The starting design is a nanobody (VHH) that lies across the strands of a bacterial beta/gamma crystallin 'Greek key' domain-containing protein.

Target: MRRIIYLLLVVAMMTTTITPASASNVHVVGGGNGTCTYDGYHDYFSDVVFASTQVNSGPCSTVKVEAKIKVNGSWTIRSWYGYSGYVERSWGYDDFNWTRHTVWGGPSPAVWKIY

Starting design: EVQLLESGGGLVQAGDSLRLSCAASGRTSGIRSVGWFRQAPGKEREFVAAISLNFDRTYYADSVKGRFTISRDNAKNTVYLQMNSLKPEDTAIYYCAARDPFSGGKIDSEDEYDYWGQGTQVTVSS

Backbone model:
Amino acid sequence: MRRIIYLLLVVAMMTTTITPASASNVHVVGGGNGTCTYDGYHDYFSDVVFASTQVNSGPCSTVKVEAKIKVNGSWTIRSWYGYSGYVERSWGYDDFNWTRHTVWGGPSPAVWKIY
Amino acid sequence: EVQLLESGGGLVQAGDSLRLSCAASGRTSGIRSVGWFRQAPGKEREFVAAISLNFDRTYYADSVKGRFTISRDNAKNTVYLQMNSLKPEDTAIYYCAARDPFSGGKIDSEDEYDYWGQGTQVTVSS
């Protein structure tokens, strides 16, 4: 059972017992206009993935969600932007790899993958 | 640290209805989906239904489609499983489980759920 790995990596990095898979769930706070909190999420069932990128607090507004999917035998990356701190999209596929989540508003964008 | 408590199980007859509740407490604002799984004696735990809170979508195992409905009450931090037209083969311990905001994966895979309740027994007699 997976626990709140992000919290253990951030606050207890000298004493953590969290495995390497936890790095993909890092909750990063930042912002060029102030401090933002944010997350990303996906789920899939059969041949469709639903994915979102969400700002939970702070002034960040530009976000992106992407999926690495196989369509008609070829791998491609599909993406969609949001400008109000939230974006969600679904994509159908023949095969699925990961989603990637991006939040702008700090000195550099926060970017992470979820497998 | 999320805590889940199932309730509403019991002994009923074939054809009856039951509603299970999954009450969440602790840091519940991060929960992205809630799923129901069940385990019959001598069998592996299997997926029953899930609700994705972000996307307002529901998912069902084929064996329960049309009979079971998953729903939520955000004011009470509670997810419900309405079970209609119950059959003896629905007899199992029913578990609710939840996923956090940085999780991903198949909605019907128990390995993708981070928090688990202790379960509630449902027994359907013929």

Numbering runs sequentially along each chain, not by an antibody scheme. All structures and binding changes here are computed predictions, not measurements.

In the binder's CDR1, Arg32 forms a salt bridge with target Asp39, and Ser33 hydrogen-bonds to target Tyr41. In CDR2, Phe55 covers a patch including target Tyr41, Phe50 and Glu88, while binder Ser52 and Tyr59 hydrogen-bond to target Asp43. CDR3 runs alongside target Asp39 to Phe45, its Gly105 and Ile107 pairing backbone to backbone with target Tyr44.

## Mutant 1: p.Phe102Asp

Introduced into the starting design, p.Phe102Asp produces a predicted loss in binding. Binder Phe102 rests against target Asp39 and Trp112, whereas the mutant cannot be placed reliably. A carboxylate near Asp39 may be repelled. Phenylalanine stays.

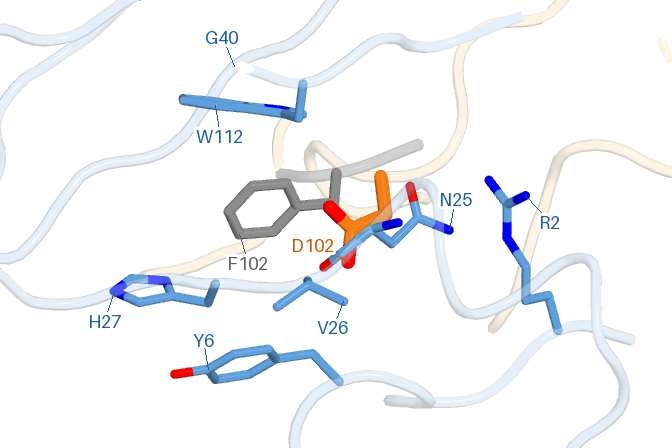
The p.Phe102Asp replacement on the earlier pose, with the old side chain gray, the new one orange, and target residues including Gly40 and Trp112 blue. Only one of the repeated predictions is pictured each time, with dashes for its possible hydrogen bonds; a bond that most other predictions lack is treated as absent in the text.

## Mutant 2: p.Asp108Val

Carrying p.Asp108Val, the binder is predicted to bind worse than the running best. Asp108 in CDR3 lies against target Phe45. Valine might seem a natural partner for that ring, but no dependable pose emerges, and the contacts leave the loss unexplained.

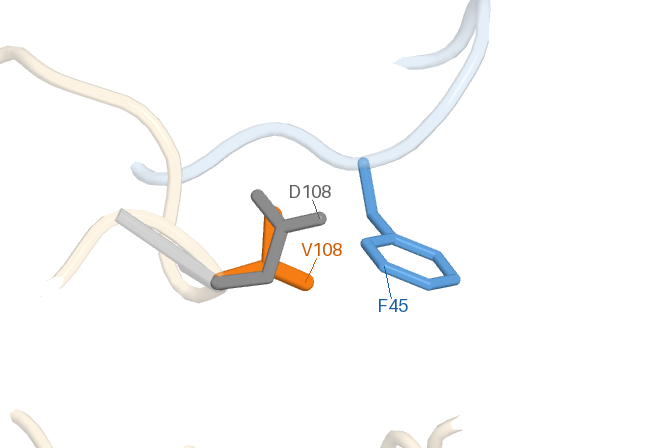
The p.Asp108Val replacement on the earlier pose, beside target Phe45.

## Mutant 3: p.Asp100Tyr and p.Asp108Trp

The computed effect of p.Asp100Tyr with p.Asp108Trp is unfavorable. Binder Asp100 only grazes target Tyr41, and Asp108 meets target Phe45. With both CDR3 acids turned into bulky aromatics, the placement becomes uncertain, and neither replacement can be blamed alone.

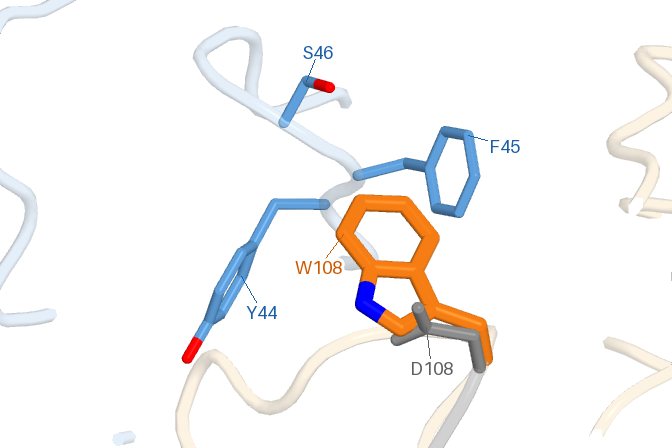
The p.Asp108Trp replacement on the earlier pose, with target Tyr44, Phe45 and Ser46.

## Mutant 4: p.Phe102Tyr

In the p.Phe102Tyr mutant, the modelled interaction with the target is roughly preserved. The ring, now bearing a hydroxyl, leaves target Asp39 and Trp112 for target Tyr6. This looks like an even trade, and the starting design remains the running best.

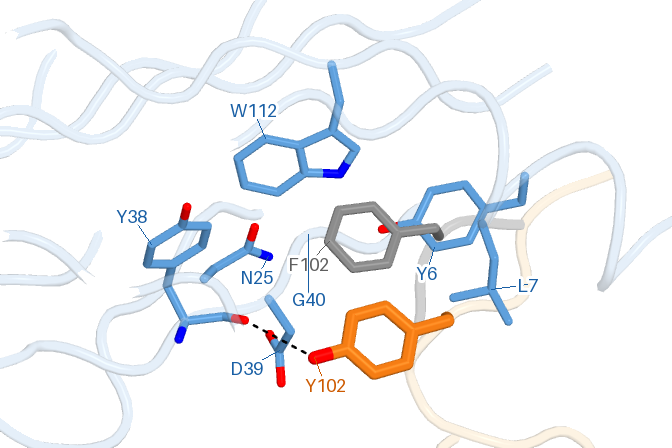
The p.Phe102Tyr replacement among target residues including Tyr6, Asp39 and Trp112.

## Mutant 5: p.Gly105Asp

Carrying p.Gly105Asp, the modelled complex appears less stable than the running best. The backbone of binder Gly105 hydrogen-bonds to target His42 and Tyr44, while the mutant has no well-defined pose. Such a close approach may leave little room for a side chain.

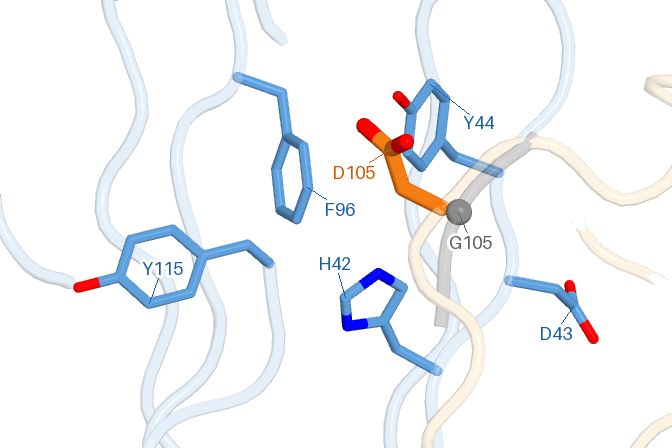
The p.Gly105Asp replacement on the earlier pose, near target His42, Asp43 and Tyr44.

## Mutant 6: p.Gly105Met

Introduced into the running best, p.Gly105Met produces a predicted loss in binding. The backbone bonds to target His42 and Tyr44 again give way to an uncertain placement. Since a neutral side chain also loses, glycine's small size or backbone freedom probably matters more than charge.

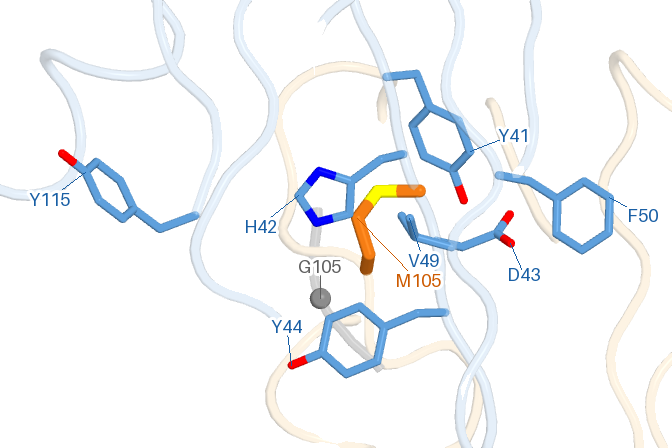
The p.Gly105Met replacement on the earlier pose, near target His42, Tyr44 and Val49.

## Mutant 7: p.Phe102Pro

Carrying p.Phe102Pro, the binder is predicted to bind better, and becomes the running best. Proline gives up target Asp39 and Trp112 without finding a lasting partner. Elsewhere, binder Arg99 gains a salt bridge to target Asp43, binder Phe55 reaches target His42, and binder Gly105 pairs with the His42 backbone, although binder Tyr59 loses its hydrogen bond to Asp43. The benefit seems indirect, perhaps because proline restricts the shape of CDR3.

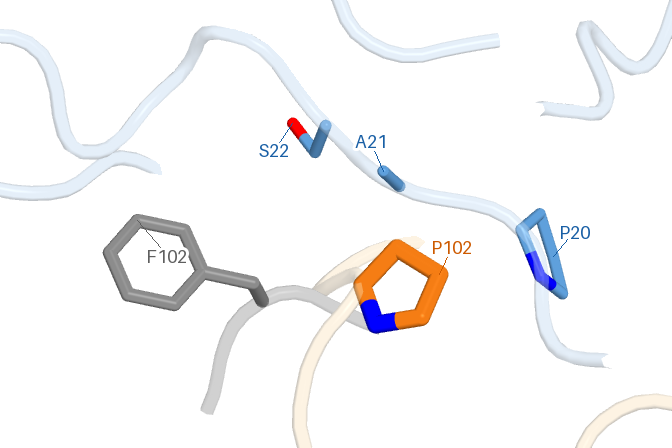
The p.Phe102Pro replacement in the new pose, with target Pro20, Ala21 and Ser22.

## Mutant 8: p.Phe55Leu and p.Arg99Trp

The computed effect of p.Phe55Leu with p.Arg99Trp is strongly unfavorable. Binder Phe55 spreads over the patch around target Phe50, and binder Arg99 bonds to target Tyr41 and Asp43. The mutant yields no trustworthy pose. Losing the flat ring, exchanging a cation for a bulky indole, or both could be responsible.

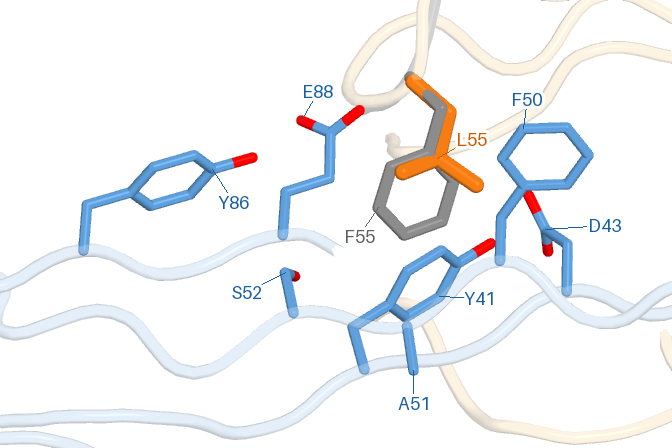
The p.Phe55Leu replacement on the earlier pose, with target residues including Tyr41, Phe50 and Glu88.

## Mutant 9: p.Asn54Gln and p.Asp100Arg

In the mutant with p.Asn54Gln and p.Asp100Arg, the predicted interaction is greatly strengthened, and both replacements carry forward. In the previous running best, Asn54 of CDR2 simply leans on target Tyr41. Glutamine, one methylene longer, keeps that contact and hydrogen-bonds to the target's Ser52 and Gln54.

Binder position 100 has no consistent target contact before or after. The pose shifts, and binder Arg99 loses its salt bridge to target Asp43. The new hydrogen bonds are a plausible cause of the gain, but the charge reversal at 100 may contribute too.

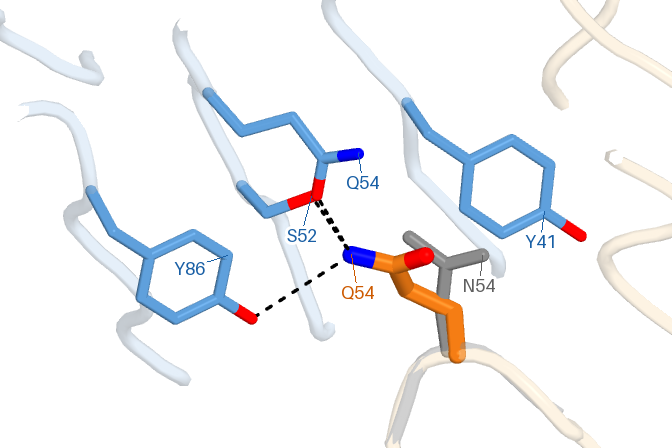
The p.Asn54Gln replacement in the new pose, with target Tyr41, Ser52, Gln54 and Tyr86.

## Mutant 10: p.Arg32Lys

Carrying p.Arg32Lys, the modelled complex appears more stable than the running best, so lysine is kept. Like arginine, it forms a salt bridge with target Asp39 and lies against target Tyr41. Binder Pro101 also gains contact with Asp39. The smaller cationic group may let the neighboring loop settle closer.

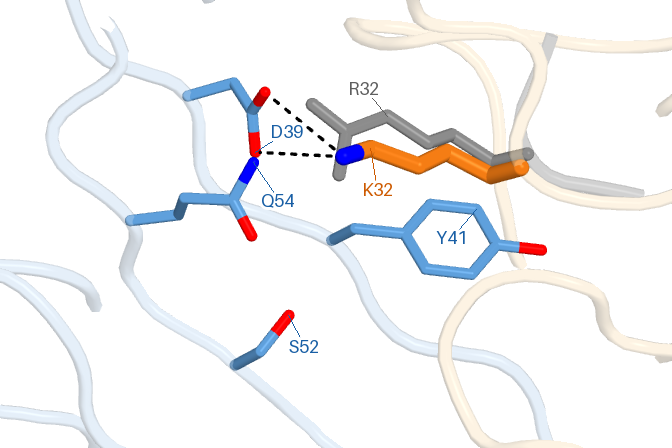
The p.Arg32Lys replacement with target Asp39, Tyr41, Ser52 and Gln54.

## Mutant 11: p.Arg99Glu and p.Pro102Ile

Introduced into the running best, p.Arg99Glu and p.Pro102Ile produce a large predicted loss in binding. Glutamate keeps the hydrogen bond to target Tyr41 but brings negative charge close to target Asp43. Binder Pro102 by now rests on target Ser22, whereas isoleucine only brushes target Ala23 and Ser24. Binder Ser33 loses its bond to Tyr41, and binder Pro101 leaves target Asp39. Repulsion and a looser loop are both plausible causes.

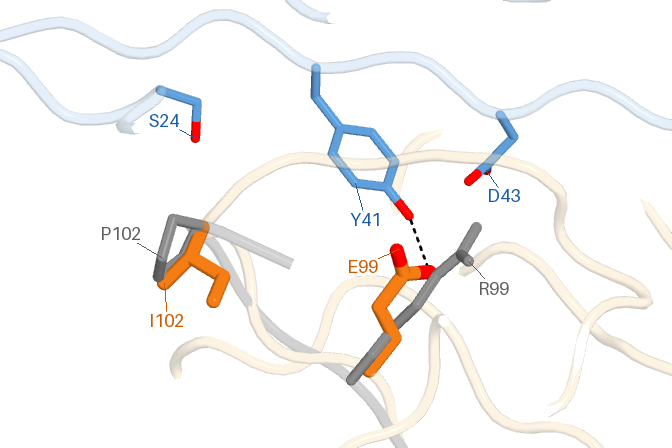
The p.Arg99Glu and p.Pro102Ile replacements in the new pose, with target Ser24, Tyr41 and Asp43.

## Mutant 12: p.Phe55Tyr and p.Pro101Asn

Carrying p.Phe55Tyr and p.Pro101Asn, the binder is predicted to bind far worse than the running best. Tyrosine hydrogen-bonds to target Ser52 and reaches Tyr86, but leaves Asp43, Ala51 and Glu88. Binder Pro101 sits against target Asp39 and Tyr41, while asparagine scarcely reaches Tyr41.

The binder shifts, and its Lys32 and Ser33 lose their contacts. New ones, from binder Arg99 to target Asp43 and from binder Ser103 to target His42 and Ile114, apparently do not compensate. Either replacement could drive the shift.

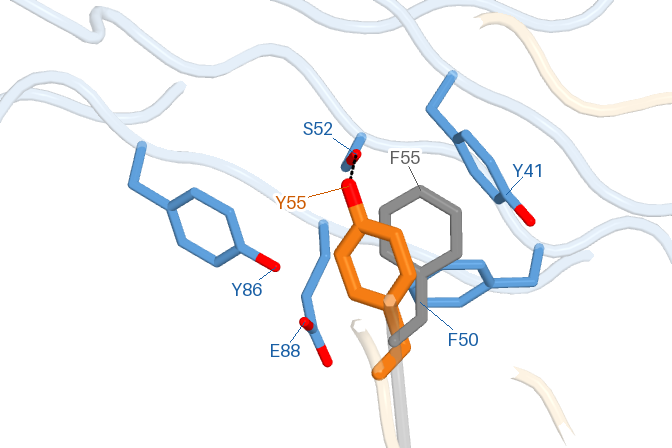
The p.Phe55Tyr replacement in the new pose, with target residues including Phe50, Ser52 and Tyr86.

## Mutant 13: p.Phe55Met

The computed effect of p.Phe55Met is strongly unfavorable. Methionine retains target Tyr41, Phe50, Ala51 and Glu88 but loses Asp43 and Ser52. Binder Ser33 and Gln54 also lose their hydrogen bonds, although binder Tyr59 gains target Phe50 and the salt bridge from binder Arg99 returns. Hydrophobicity alone seems insufficient here: the rigid ring may hold neighboring polar groups in register.

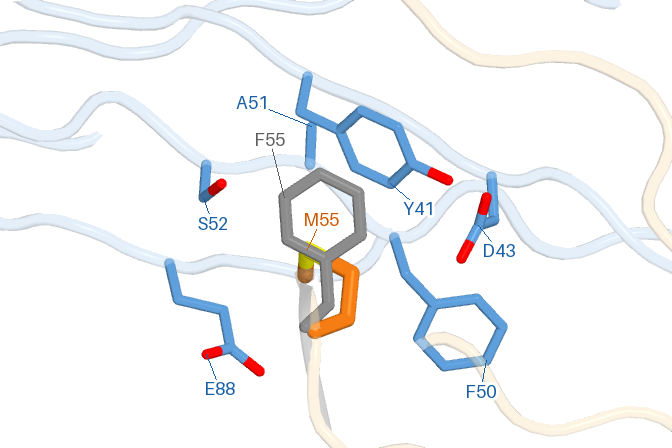
The p.Phe55Met replacement in the new pose, with target residues including Tyr41, Asp43 and Phe50.

## Mutant 14: p.Ser103Tyr

In the p.Ser103Tyr mutant, the predicted interaction is about unchanged. Ser103 in CDR3 hardly meets target Tyr41, whereas tyrosine lies against Arg2, Arg3 and Tyr6 near the target's N terminus. Contact outside the main site seems to add little, and serine stays.

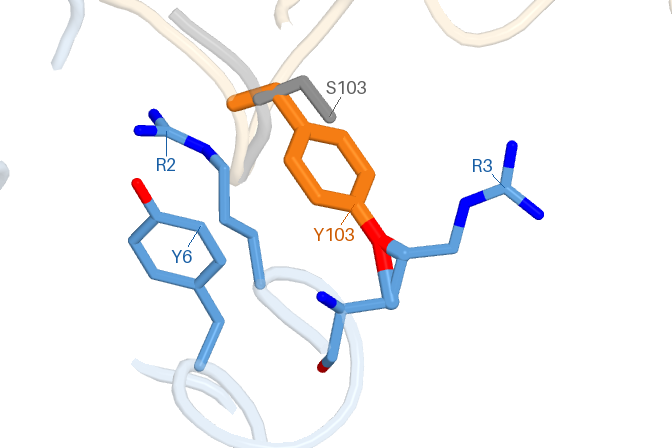
The p.Ser103Tyr replacement in the new pose, with target Arg2, Arg3 and Tyr6.

## Mutant 15: p.Pro102His and p.Ile107Tyr

Carrying p.Pro102His and p.Ile107Tyr, the modelled complex appears much less stable than the running best. Histidine trades proline's contact with target Ser22 for a glancing one with Gly40. Tyrosine keeps target Phe45 but loses isoleucine's contact with Asp43 and its backbone bond to Tyr44. The pose moves, binder Gly105 unpairs from target His42, and binder Asp108 leaves Phe45. Disrupted backbone pairing probably matters, though the two replacements cannot be separated.

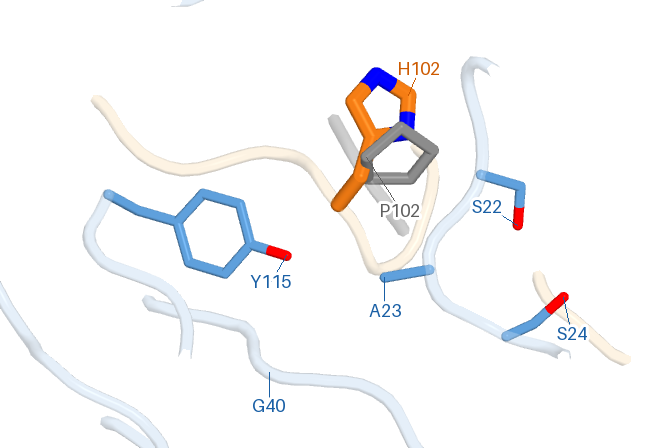
The p.Pro102His replacement with target residues including Ser22, Ala23 and Gly40.

## Mutant 16: p.Lys32Tyr

Introduced into the running best, p.Lys32Tyr produces a large predicted loss in binding. Tyrosine still lies against target Tyr41, but offers target Asp39 a neutral hydrogen bond in place of a salt bridge. Since arginine and lysine both make that bridge, positive charge is probably what this position needs.

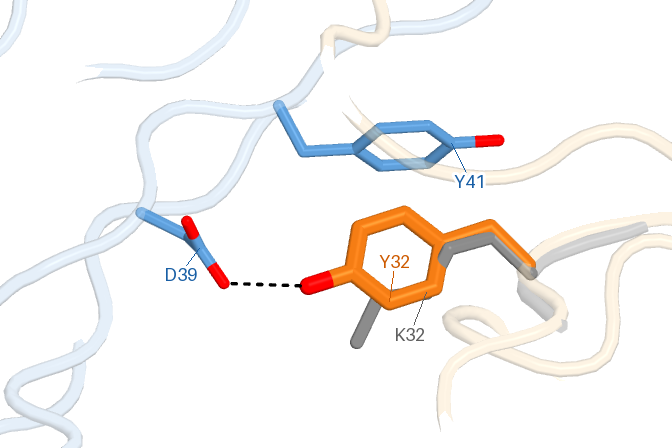
The p.Lys32Tyr replacement in the new pose, with target Asp39 and Tyr41.

## Mutant 17: p.Lys106Leu

Carrying p.Lys106Leu, the binder is predicted to bind far worse than the running best. Lys106 in CDR3 lies along target Tyr44, and the mutant finds no convincing placement. A long, flexible chain ending in a cation may suit that aromatic ring better than branched leucine does.

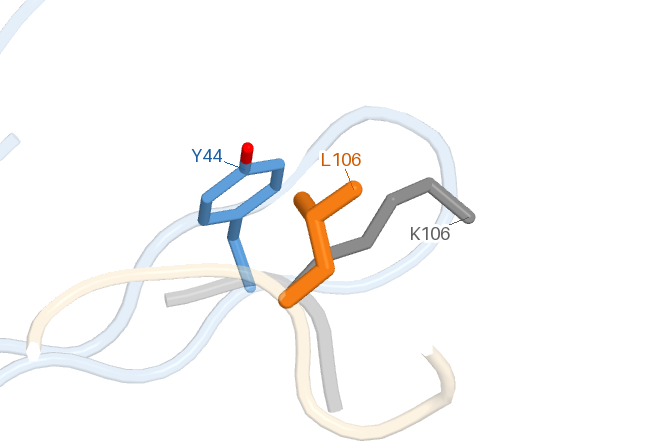
The p.Lys106Leu replacement on the earlier pose, beside target Tyr44.

## The final design

The overall best is mutant 10, carrying p.Arg32Lys, p.Asn54Gln, p.Asp100Arg and p.Phe102Pro. It is predicted to bind far better than the starting design, and its interface is modelled with confidence.

Final design: EVQLLESGGGLVQAGDSLRLSCAASGRTSGIKSVGWFRQAPGKEREFVAAISLQFDRTYYADSVKGRFTISRDNAKNTVYLQMNSLKPEDTAIYYCAARRPPSGGKIDSEDEYDYWGQGTQVTVSS

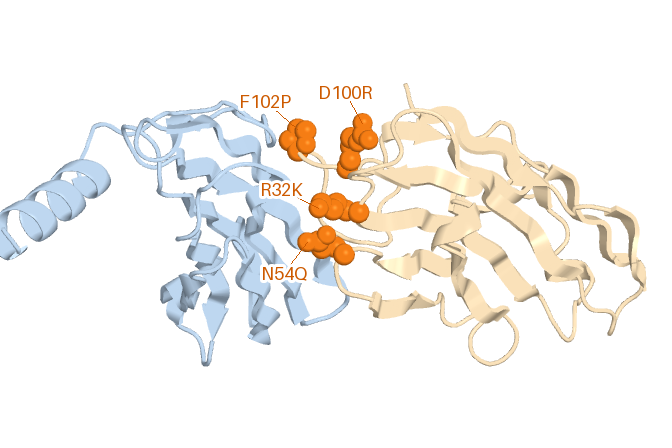
The whole final complex, with the target pale blue, the binder pale orange, and side chains that differ from the start as orange spheres.

## What this target wants

The predictions favor a binder that follows the target strand from Asp39 to Phe45 and covers the adjoining patch around Phe50. At binder position 32 they favor a cation facing target Asp39, with lysine ahead of arginine, and at 55 a phenylalanine ring. Glutamine at 54 reaches target Ser52 and Gln54, though its benefit is seen only together with arginine at 100.

In CDR3, they favor proline at 102, apparently for loop shape, and glycine at 105 for backbone pairing with target His42 and Tyr44. Binder Lys106 and Asp108 are best left against target Tyr44 and Phe45. Keeping binder Arg99, Pro101 and Ile107 is also favored, on the weaker evidence of paired replacements.

The predictions disfavor side chains at 105, tyrosine at 32, methionine at 55, aliphatic substitutes at 106 and 108, and probably new acids near target Asp39 or Asp43. An added contact is a poor guide by itself: reaching the target's N terminus brings no predicted gain, and the salt bridge from binder Arg99 to target Asp43 appears in both better and worse mutants.